# An antibody Fv against a Roseburia HTH cro/C1-type protein

The target was an HTH cro/C1-type domain-containing protein from unclassified Roseburia, possibly just one domain of it.

Target sequence: MNIDILFKKEYNAIYKKIFPESENIMSWNLLKRERKMAKTITEKLAIYIADNHLSVTQVARDTAISEDKLQVGAKESLNATEFLELCSYLNVKPEELKKW

Starting Fv, numbered sequentially along each chain: VH: QVQLTESGPGLVAPSQSLSITCTVSGFSLTSYGVHWVRQPPGKGLEWLVVIYINGSTGYNSALKSRLSISKDNSKSQVFLKMNSLQTDDTAMYYCARRAGMDYWGQGTTLTVSS VL: DIELTQSPATLSVTPGDSVSLSCRASQSIDLKLHWYQQKSHESPRLLIKYANMLDSGIPSRFSGSGSGTDFTLSINSVETEDFGMYFCQQSYTRVLTFGGGTKLEIK

The predicted pose of the binder on its target:
């Protein structure tokens, strides 16, 4: 599942509960939450790669993800496609990252 | 709950071999590497060896010729062997999970004495 | 092998003081430096992972900083349960090493 679709689906569900009849432009708080989740997921996967001493160069090559997003302390977050491809590559279920 | 438990012989004579087992629960050995660390009485921590998720290993350079590590993923067990024990191998032996070692066993004491 | 030099060897402080413990690596290890606390007769406890990430359940008075070769563990307002040994450890290479430790003791 594309992570952008997943974030948008969760966002829309929360927003509709709070503001059931508003014309919706993404609020500042919801945008902050979405960015925080992407940053957290990116950091968790970078730590997984580092903990298991996997080659960042090889992972980047095999997934076509920039090495900069695979290092601990990455400043840029994985997008939805990159997240799902990396999880598949690492044989990690995306839903399990919440427990990490 | 994540748990690691070491079991070993306790007392061993010089020149003999050490075999200790780390039994893990609450996580899979296919998802986390396991390290062995020892601590002589009153002294600091000395890393010994690691086995990673794919079975690859890393060894303390000074001890490499005397150490071996293996695991059985289905039994959730990691095995440490150390040959040619001497009295200065007397220490607490710990197993721990991951590179930033977030869970440690209670440790098992090894005494090497005549 | 990468050597980690911890300083000072001993810190004597009064509860309420703020302290900093140093760990210096013999070569750059990026952010792959971790900090542990060990109290008497206990297994070590992870405090900080990857230089600056507080481990779950660790009080916020602990913080970590640094990258490359120079790393610092800071304790803001030391509490009585904080006395004990502190070790740094690198995971940059497949041959991991610990620092020699810093003893934090009551003055």
């Amino acid at each position: 599942m594309n992570i952008d679709i997943l974030f948008k689906k969760e966002y829309n569900a929360i927003y509709k509960k709070i503001f059931p009849e508003s014309e919706n432009i993404m609020s500042w708080n919801l945008l902050k939450r979405e960015r925080k989740m992407a940053k957290t997921i990116t950091e968790k996967l970078a730590i997984y790669i580092a903990d298991n001493h996997l080659s960042v160069t090889q992972v980047a090559r095999d997934t076509a993800i920039s090495e900069d997003k695979l290092q601990v302390g990455a400043k840029e977050s994985l997008n939805a496609t990159e997240f799902l491809e990396l999880c598949s590559y690492l044989n990690v279920k995306p839903e399990e990252l919440k427990k990490w | 709950q994540v748990q690691l438990t070491e079991s070993g012989p306790g007392l061993v004579a010089p020149s003999q071999s050490l075999s200790i087992t780390c039994t893990v629960s609450g996580f899979s050995l296919t998802s986390y590497g396991v390290h062995w660390v020892r601590q002589p009485p009153g002294k600091g921590l000395e890393w010994l060896v690691v086995i990673y998720i794919n079975g690859s290993t890393g060894y303390n350079s000074a001890l490499k010729s005397r150490l071996s590590i293996s695991k059985d993923n289905s039994k959730s067990q990691v095995f440490l062997k150390m040959n040619s024990l001497q009295t200065d191998d007397t220490a607490m032996y710990y197993c721990a999970r991951r590179a930033g070692m977030d869970y440690w066993g209670q440790g098992t004491t090894l005494t090497v004495s005549s | 092998d990468i050597e980690l030099t911890q300083s000072p060897a001993t810190l004597s402080v009064t509860p309420g003081d703020s302290v900093s413990l140093s760990c210096r690596a013999s070569q750059s290890i990026d952010l792959k430096l971790h900090w542990y606390q060990q109290k008497s007769h206990e297994s070590p406890r992870l405090l900080i992972k990857y230089a600056n990430m507080l481990d779950s359940g660790i009080p916020s008075r602990f913080s970590g900083s640094g990258s490359g070769t120079d790393f610092t563990l800071s304790i803001n307002s030391v509490e009585t349960e904080d006395f004990g040994m502190y070790f740094c450890q690198q995971s940059y290479t497949r041959v991991l090493t610990f620092g020699g430790g810093t003893k934090l003791e009551i003055k």

All structures and outcomes here were predicted by a model, not measured, and real binding may differ.

## 1. Heavy Y32F + light R94K

The heavy Y32F + light R94K variant was predicted to bind more strongly than the starting design, and became the best design so far. In CDR-H1, heavy Y32 had only grazed target N52 and W100. Without the hydroxyl, the ring settled against W100, a natural partner for phenylalanine. In CDR-L3, light K94 still lay against target H53 but lacked the arginine's hydrogen bond to its backbone. Meanwhile, heavy Y52 traded its packing on target N52 for a hydrogen bond to H53. We can't credit either replacement alone.

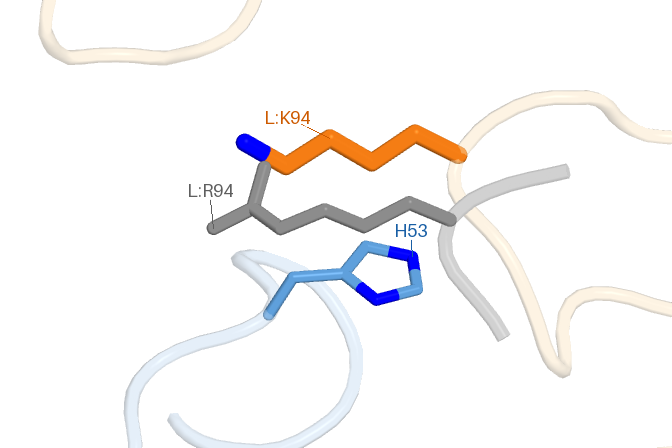
Light R94K beside target H53, with the old side chain in gray, the new one in orange and the target in blue. Each close-up shows one of several predicted models, with close polar atoms joined by dashes; the text counts only contacts that most of the models share.

## 2. Heavy F32P + light T93A

For heavy F32P + light T93A, the computed call was a large loss. Heavy F32 had rested on target W100, and light T93, in CDR-L3, had brushed target H53. The model could not place this variant reliably, so we have no new contacts to read. Proline restricts the backbone and may have distorted CDR-H1.

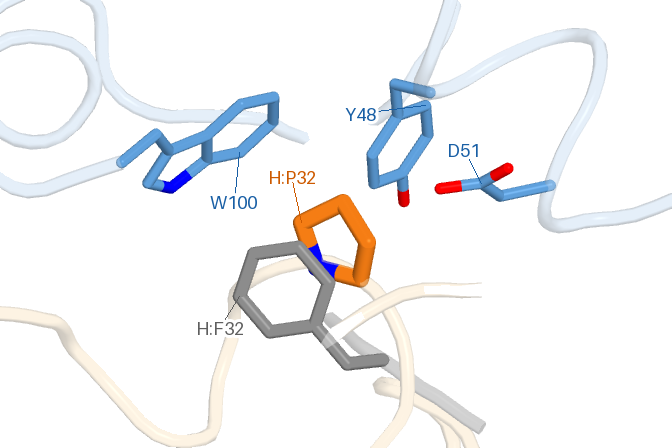
Heavy F32P with target Y48, D51 and W100.

## 3. Heavy S31G + light Y50F

The bottom line on heavy S31G + light Y50F was much poorer predicted binding. In CDR-L2, light F50 kept the tyrosine's nonpolar contacts with target I47, A50 and V72 but could not hydrogen bond to D51. In CDR-H1, heavy S31 had skimmed target Y48 and N52, and glycine skimmed only Y48. These modest changes don't tell us which replacement mattered, or why the drop was so steep.

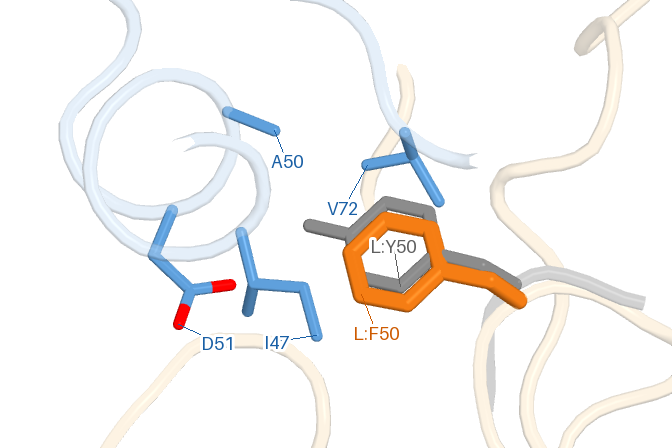
Light Y50F with target I47, A50, D51 and V72.

## 4. Heavy A99F + light Y50F

Heavy A99F + light Y50F sharply weakened the expected affinity, and the model found no dependable binding arrangement. Light Y50 had covered the target's nonpolar patch and hydrogen bonded to D51, while heavy A99, in CDR-H3, had sat against that same aspartate. A bulky ring may not fit where alanine's methyl group did, though this pair can't establish that.

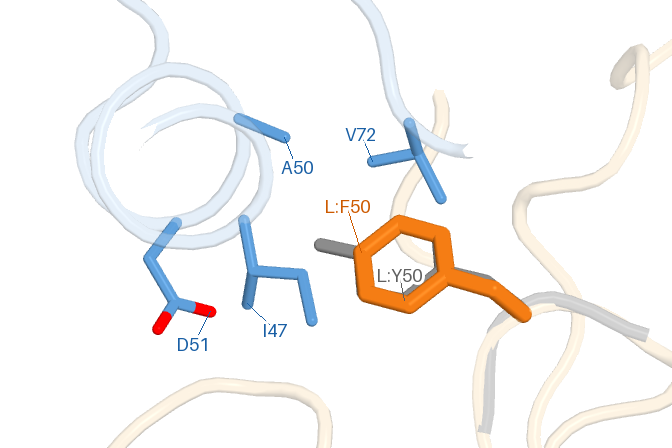
Light Y50F shown against target I47, A50, D51 and V72.

## 5. Heavy F32L + light S91H

With heavy F32L + light S91H, modelled affinity fell a long way. Leucine still reached target W100. In CDR-L3, light S91 had hardly met target H53, whereas histidine pressed against D51 and H53, hydrogen bonding to the backbone of D51 and to H53. Heavy R97 also gained a bond to the target K99 backbone, while heavy I53 left target N52. Notice that the added hydrogen bonds came with a worse prediction, which the contacts don't readily explain.

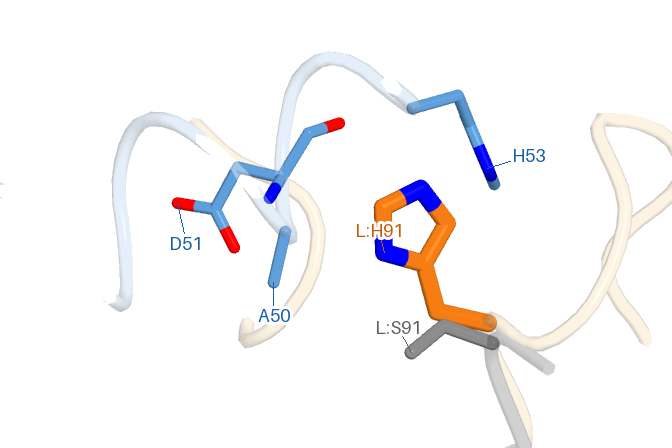
Light S91H with target A50, D51 and H53.

## 6. Heavy F32S + heavy Y52P

The heavy F32S + heavy Y52P variant was one to drop, with far weaker predicted binding. Two aromatic contacts went at once: heavy F32 on target W100, and heavy Y52, in CDR-H2, which had packed against and hydrogen bonded to target H53. Neither new residue held a steady contact. Heavy I53 picked up target Y48, but heavy R98 lost its salt bridge to target D51 and light M53 left target I47. The binder's whole seating had probably shifted.

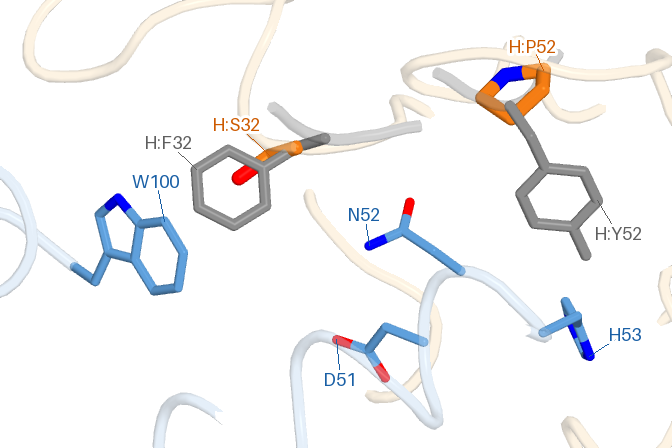
Heavy Y52P and heavy F32S with target D51, N52, H53 and W100.

## 7. Heavy F32N + light K94R

The heavy F32N + light K94R variant was about level with the best design so far in predicted binding, and was not kept. Asparagine gave up the contact with target W100, while arginine lay against target H53 as lysine had. Heavy Y52 exchanged its hydrogen bond to H53 for packing on target N52, and the salt bridge from heavy R98 to target D51 disappeared. So neither that bridge nor a ring at heavy 32 seemed indispensable here.

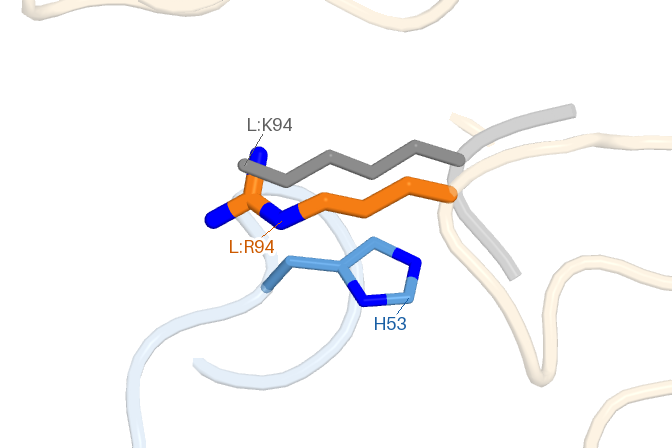
Light K94R beside target H53.

## 8. Heavy S31Y + heavy I53V

The computed call for heavy S31Y + heavy I53V was a gain, giving us a new best design so far. Where serine had only brushed target Y48 and N52, heavy Y31 reached V92, E96 and W100 near the target's C-terminus. A broad ring suits the valine and tryptophan there. In CDR-H2, the shorter heavy V53 eased off target N52, just grazing it and Y48. The tyrosine is the likelier contributor, although the two replacements arrived together.

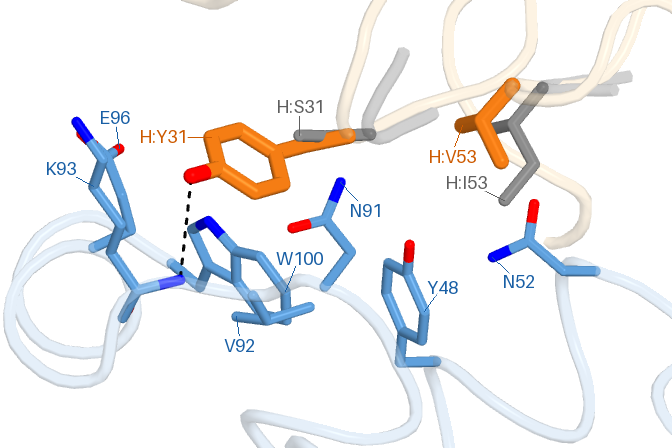
Heavy S31Y and heavy I53V with target Y48, N52, V92, E96 and W100.

## 9. Heavy Y31G + heavy A99S

Heavy Y31G + heavy A99S came down to poorer predicted binding. Glycine abandoned target V92, E96 and W100, making a backbone hydrogen bond to Y48 instead. Heavy S99 stayed against target D51, as alanine had, and added a hydrogen bond to its backbone. The new polar links apparently did not make up for the surface the ring had covered.

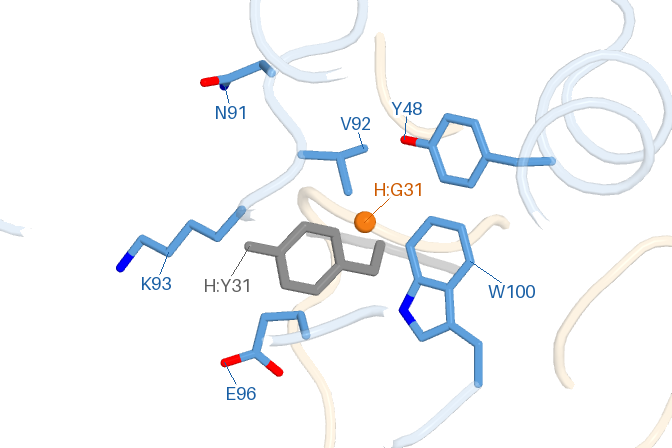
Heavy Y31G with target Y48, V92, E96 and W100.

## 10. Heavy Y31S + heavy F32Y

Heavy Y31S + heavy F32Y greatly weakened the modelled affinity. This pair restored the starting CDR-H1, and its hold on the target's C-terminal patch faded. Serine merely skimmed target Y48 and E96, and heavy Y32 scarcely reached W100. Hydrogen bonds to target H53 from heavy Y52 and the light T93 backbone also went. That supports the value of heavy Y31 and F32 together, without separating them.

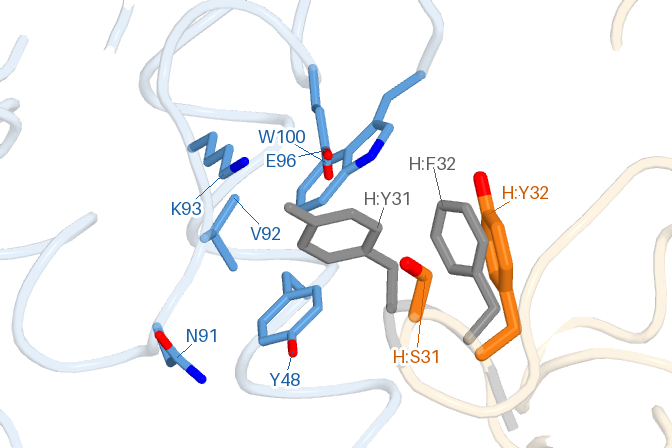
Heavy Y31S and heavy F32Y with target Y48, V92, E96 and W100.

## 11. Heavy G100K + light L31T

When the binder took on heavy G100K + light L31T, its expected affinity fell. In CDR-H3, glycine had been just within reach of target D51. Lysine lay against target I47 instead, and heavy R98 gained packing on D51. In CDR-L1, threonine lost the faint contact leucine had made with target V72. A charge beside nonpolar I47 may have been costly, but the cause is uncertain.

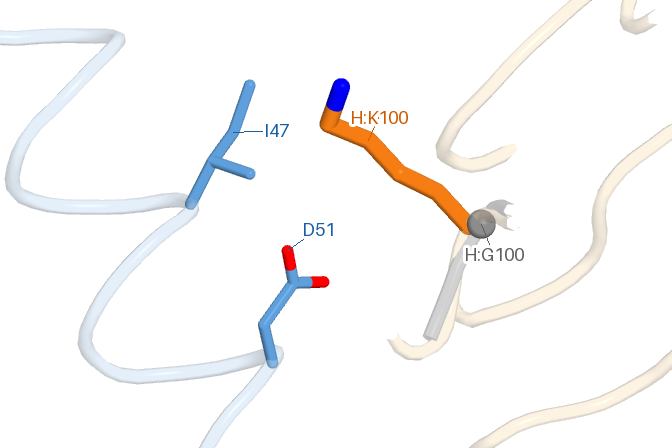
Heavy G100K with target I47 and D51.

## 12. Heavy Y31F + light L31F

The heavy Y31F + light L31F variant was another to drop, as it was predicted to bind less well. Heavy F31 covered target V92, E96 and W100 just as tyrosine had, and light F31 sat more fully on target V72 than leucine did. The light T93 backbone, however, lost its hydrogen bond to target H53. The tyrosine hydroxyl may have suited the surroundings of acidic E96, or the larger light-chain ring may have nudged the binder.

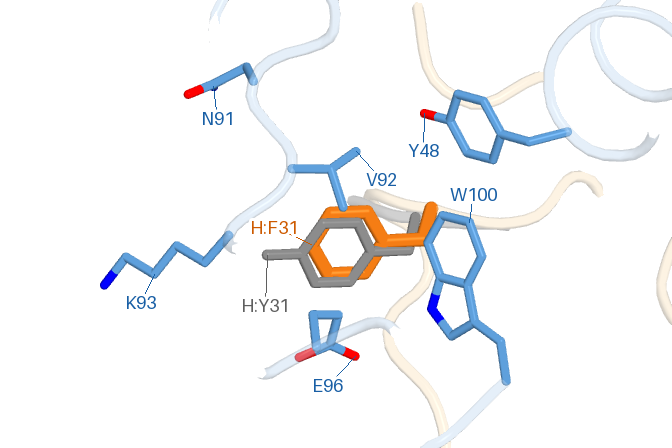
Heavy Y31F with target V92, E96 and W100.

## 13. Heavy A99K + light K94N

The heavy A99K + light K94N variant was a weaker predicted binder than the best design so far. Heavy K99 kept alanine's contact with target D51 and added hydrogen bonds to H53 and the A50 backbone. Light N94 still rested on target H53, and heavy R98 gained packing on D51. But heavy Y52 and light T93 both lost their hydrogen bonds to H53, so the long lysine may have displaced existing partners.

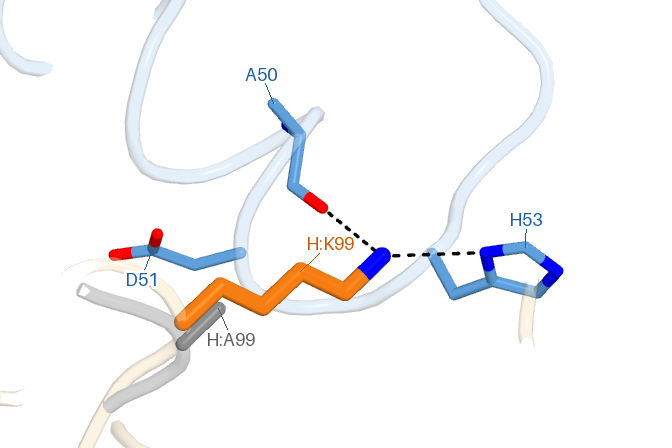
Heavy A99K with target A50, D51 and H53.

## 14. Heavy G33T + light Y50F

For heavy G33T + light Y50F, the modelled verdict was a gain, and this became the best design so far. In CDR-H1, glycine had made no lasting contact, whereas threonine nestled against target N52. Light F50 kept target I47, A50 and V72 while giving up its hydrogen bonds to D51. New backbone hydrogen bonds linked heavy V53 to target N52 and heavy A99 to D51, although heavy Y52 lost its bond to target H53 and light M53 left I47.

Remember that light Y50F appeared in two failed pairs. Its hydroxyl was evidently dispensable in this setting, perhaps because heavy T33 helped seat the heavy chain against the target helix.

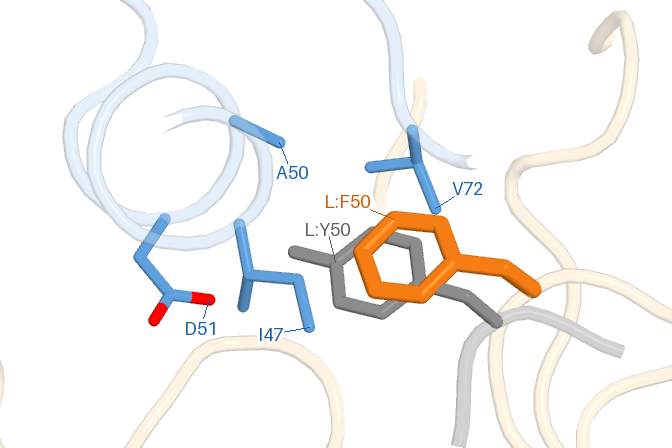
Light Y50F among target I47, A50, D51 and V72.

## 15. Light D30E + light L31I

The upshot of light D30E + light L31I was essentially unchanged predicted binding, so neither replacement was kept. Both were conservative changes in CDR-L1. Light 30 stayed clear of the target with either acid, and isoleucine only grazed target V72, where leucine by now had no steady contact. This edge of the binder seemed to contribute little.

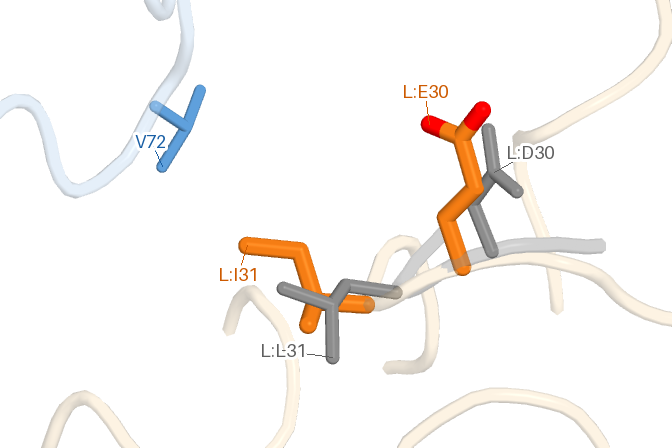
Light L31I and light D30E near target V72.

## What this target wants from a binder

The best design overall was variant 14, with a confidently modelled interface and far better predicted binding than the start. It carried heavy S31Y + Y32F + G33T + I53V and light Y50F + R94K.

Final sequence: VH: QVQLTESGPGLVAPSQSLSITCTVSGFSLTYFTVHWVRQPPGKGLEWLVVIYVNGSTGYNSALKSRLSISKDNSKSQVFLKMNSLQTDDTAMYYCARRAGMDYWGQGTTLTVSS VL: DIELTQSPATLSVTPGDSVSLSCRASQSIDLKLHWYQQKSHESPRLLIKFANMLDSGIPSRFSGSGSGTDFTLSINSVETEDFGMYFCQQSYTKVLTFGGGTKLEIK

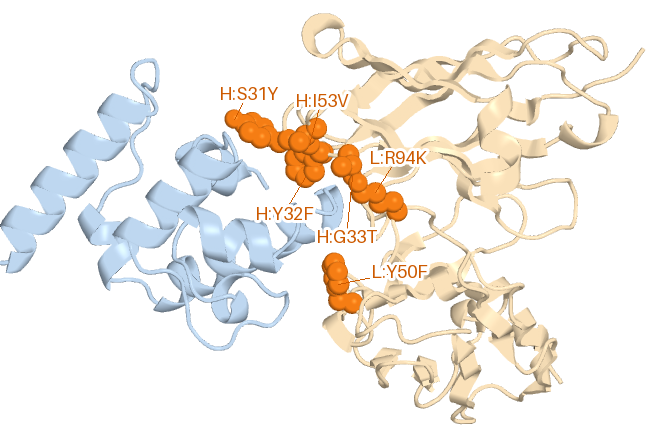
The final complex, with the target in pale blue, the binder in pale orange and side chains that differ from the start as orange spheres.

The predictions favored cover for two largely nonpolar patches. Target V92, E96 and W100 took tyrosine at heavy 31, with phenylalanine at heavy 32 also on W100. Target I47, A50 and V72 took an aromatic ring at light 50, with the hydroxyl optional in the final setting.

Between them, the polar stretch of target D51, N52 and H53 favored compact residues close in, with several hydrogen bonds from the binder's backbone. Heavy A99 and positively charged R98 met D51, and heavy T33 and V53 met N52. Around H53 sat the ring of heavy Y52 and light S91, T93 and K94.

The predictions argued against shrinking heavy 31, putting proline at heavy 32 or 52, and placing larger side chains at heavy 99, heavy 100 or light 91. Extra hydrogen bonds were no guarantee of improvement. Every replacement was tested in a pair, so these preferences remain inferences that may depend on the rest of the binder.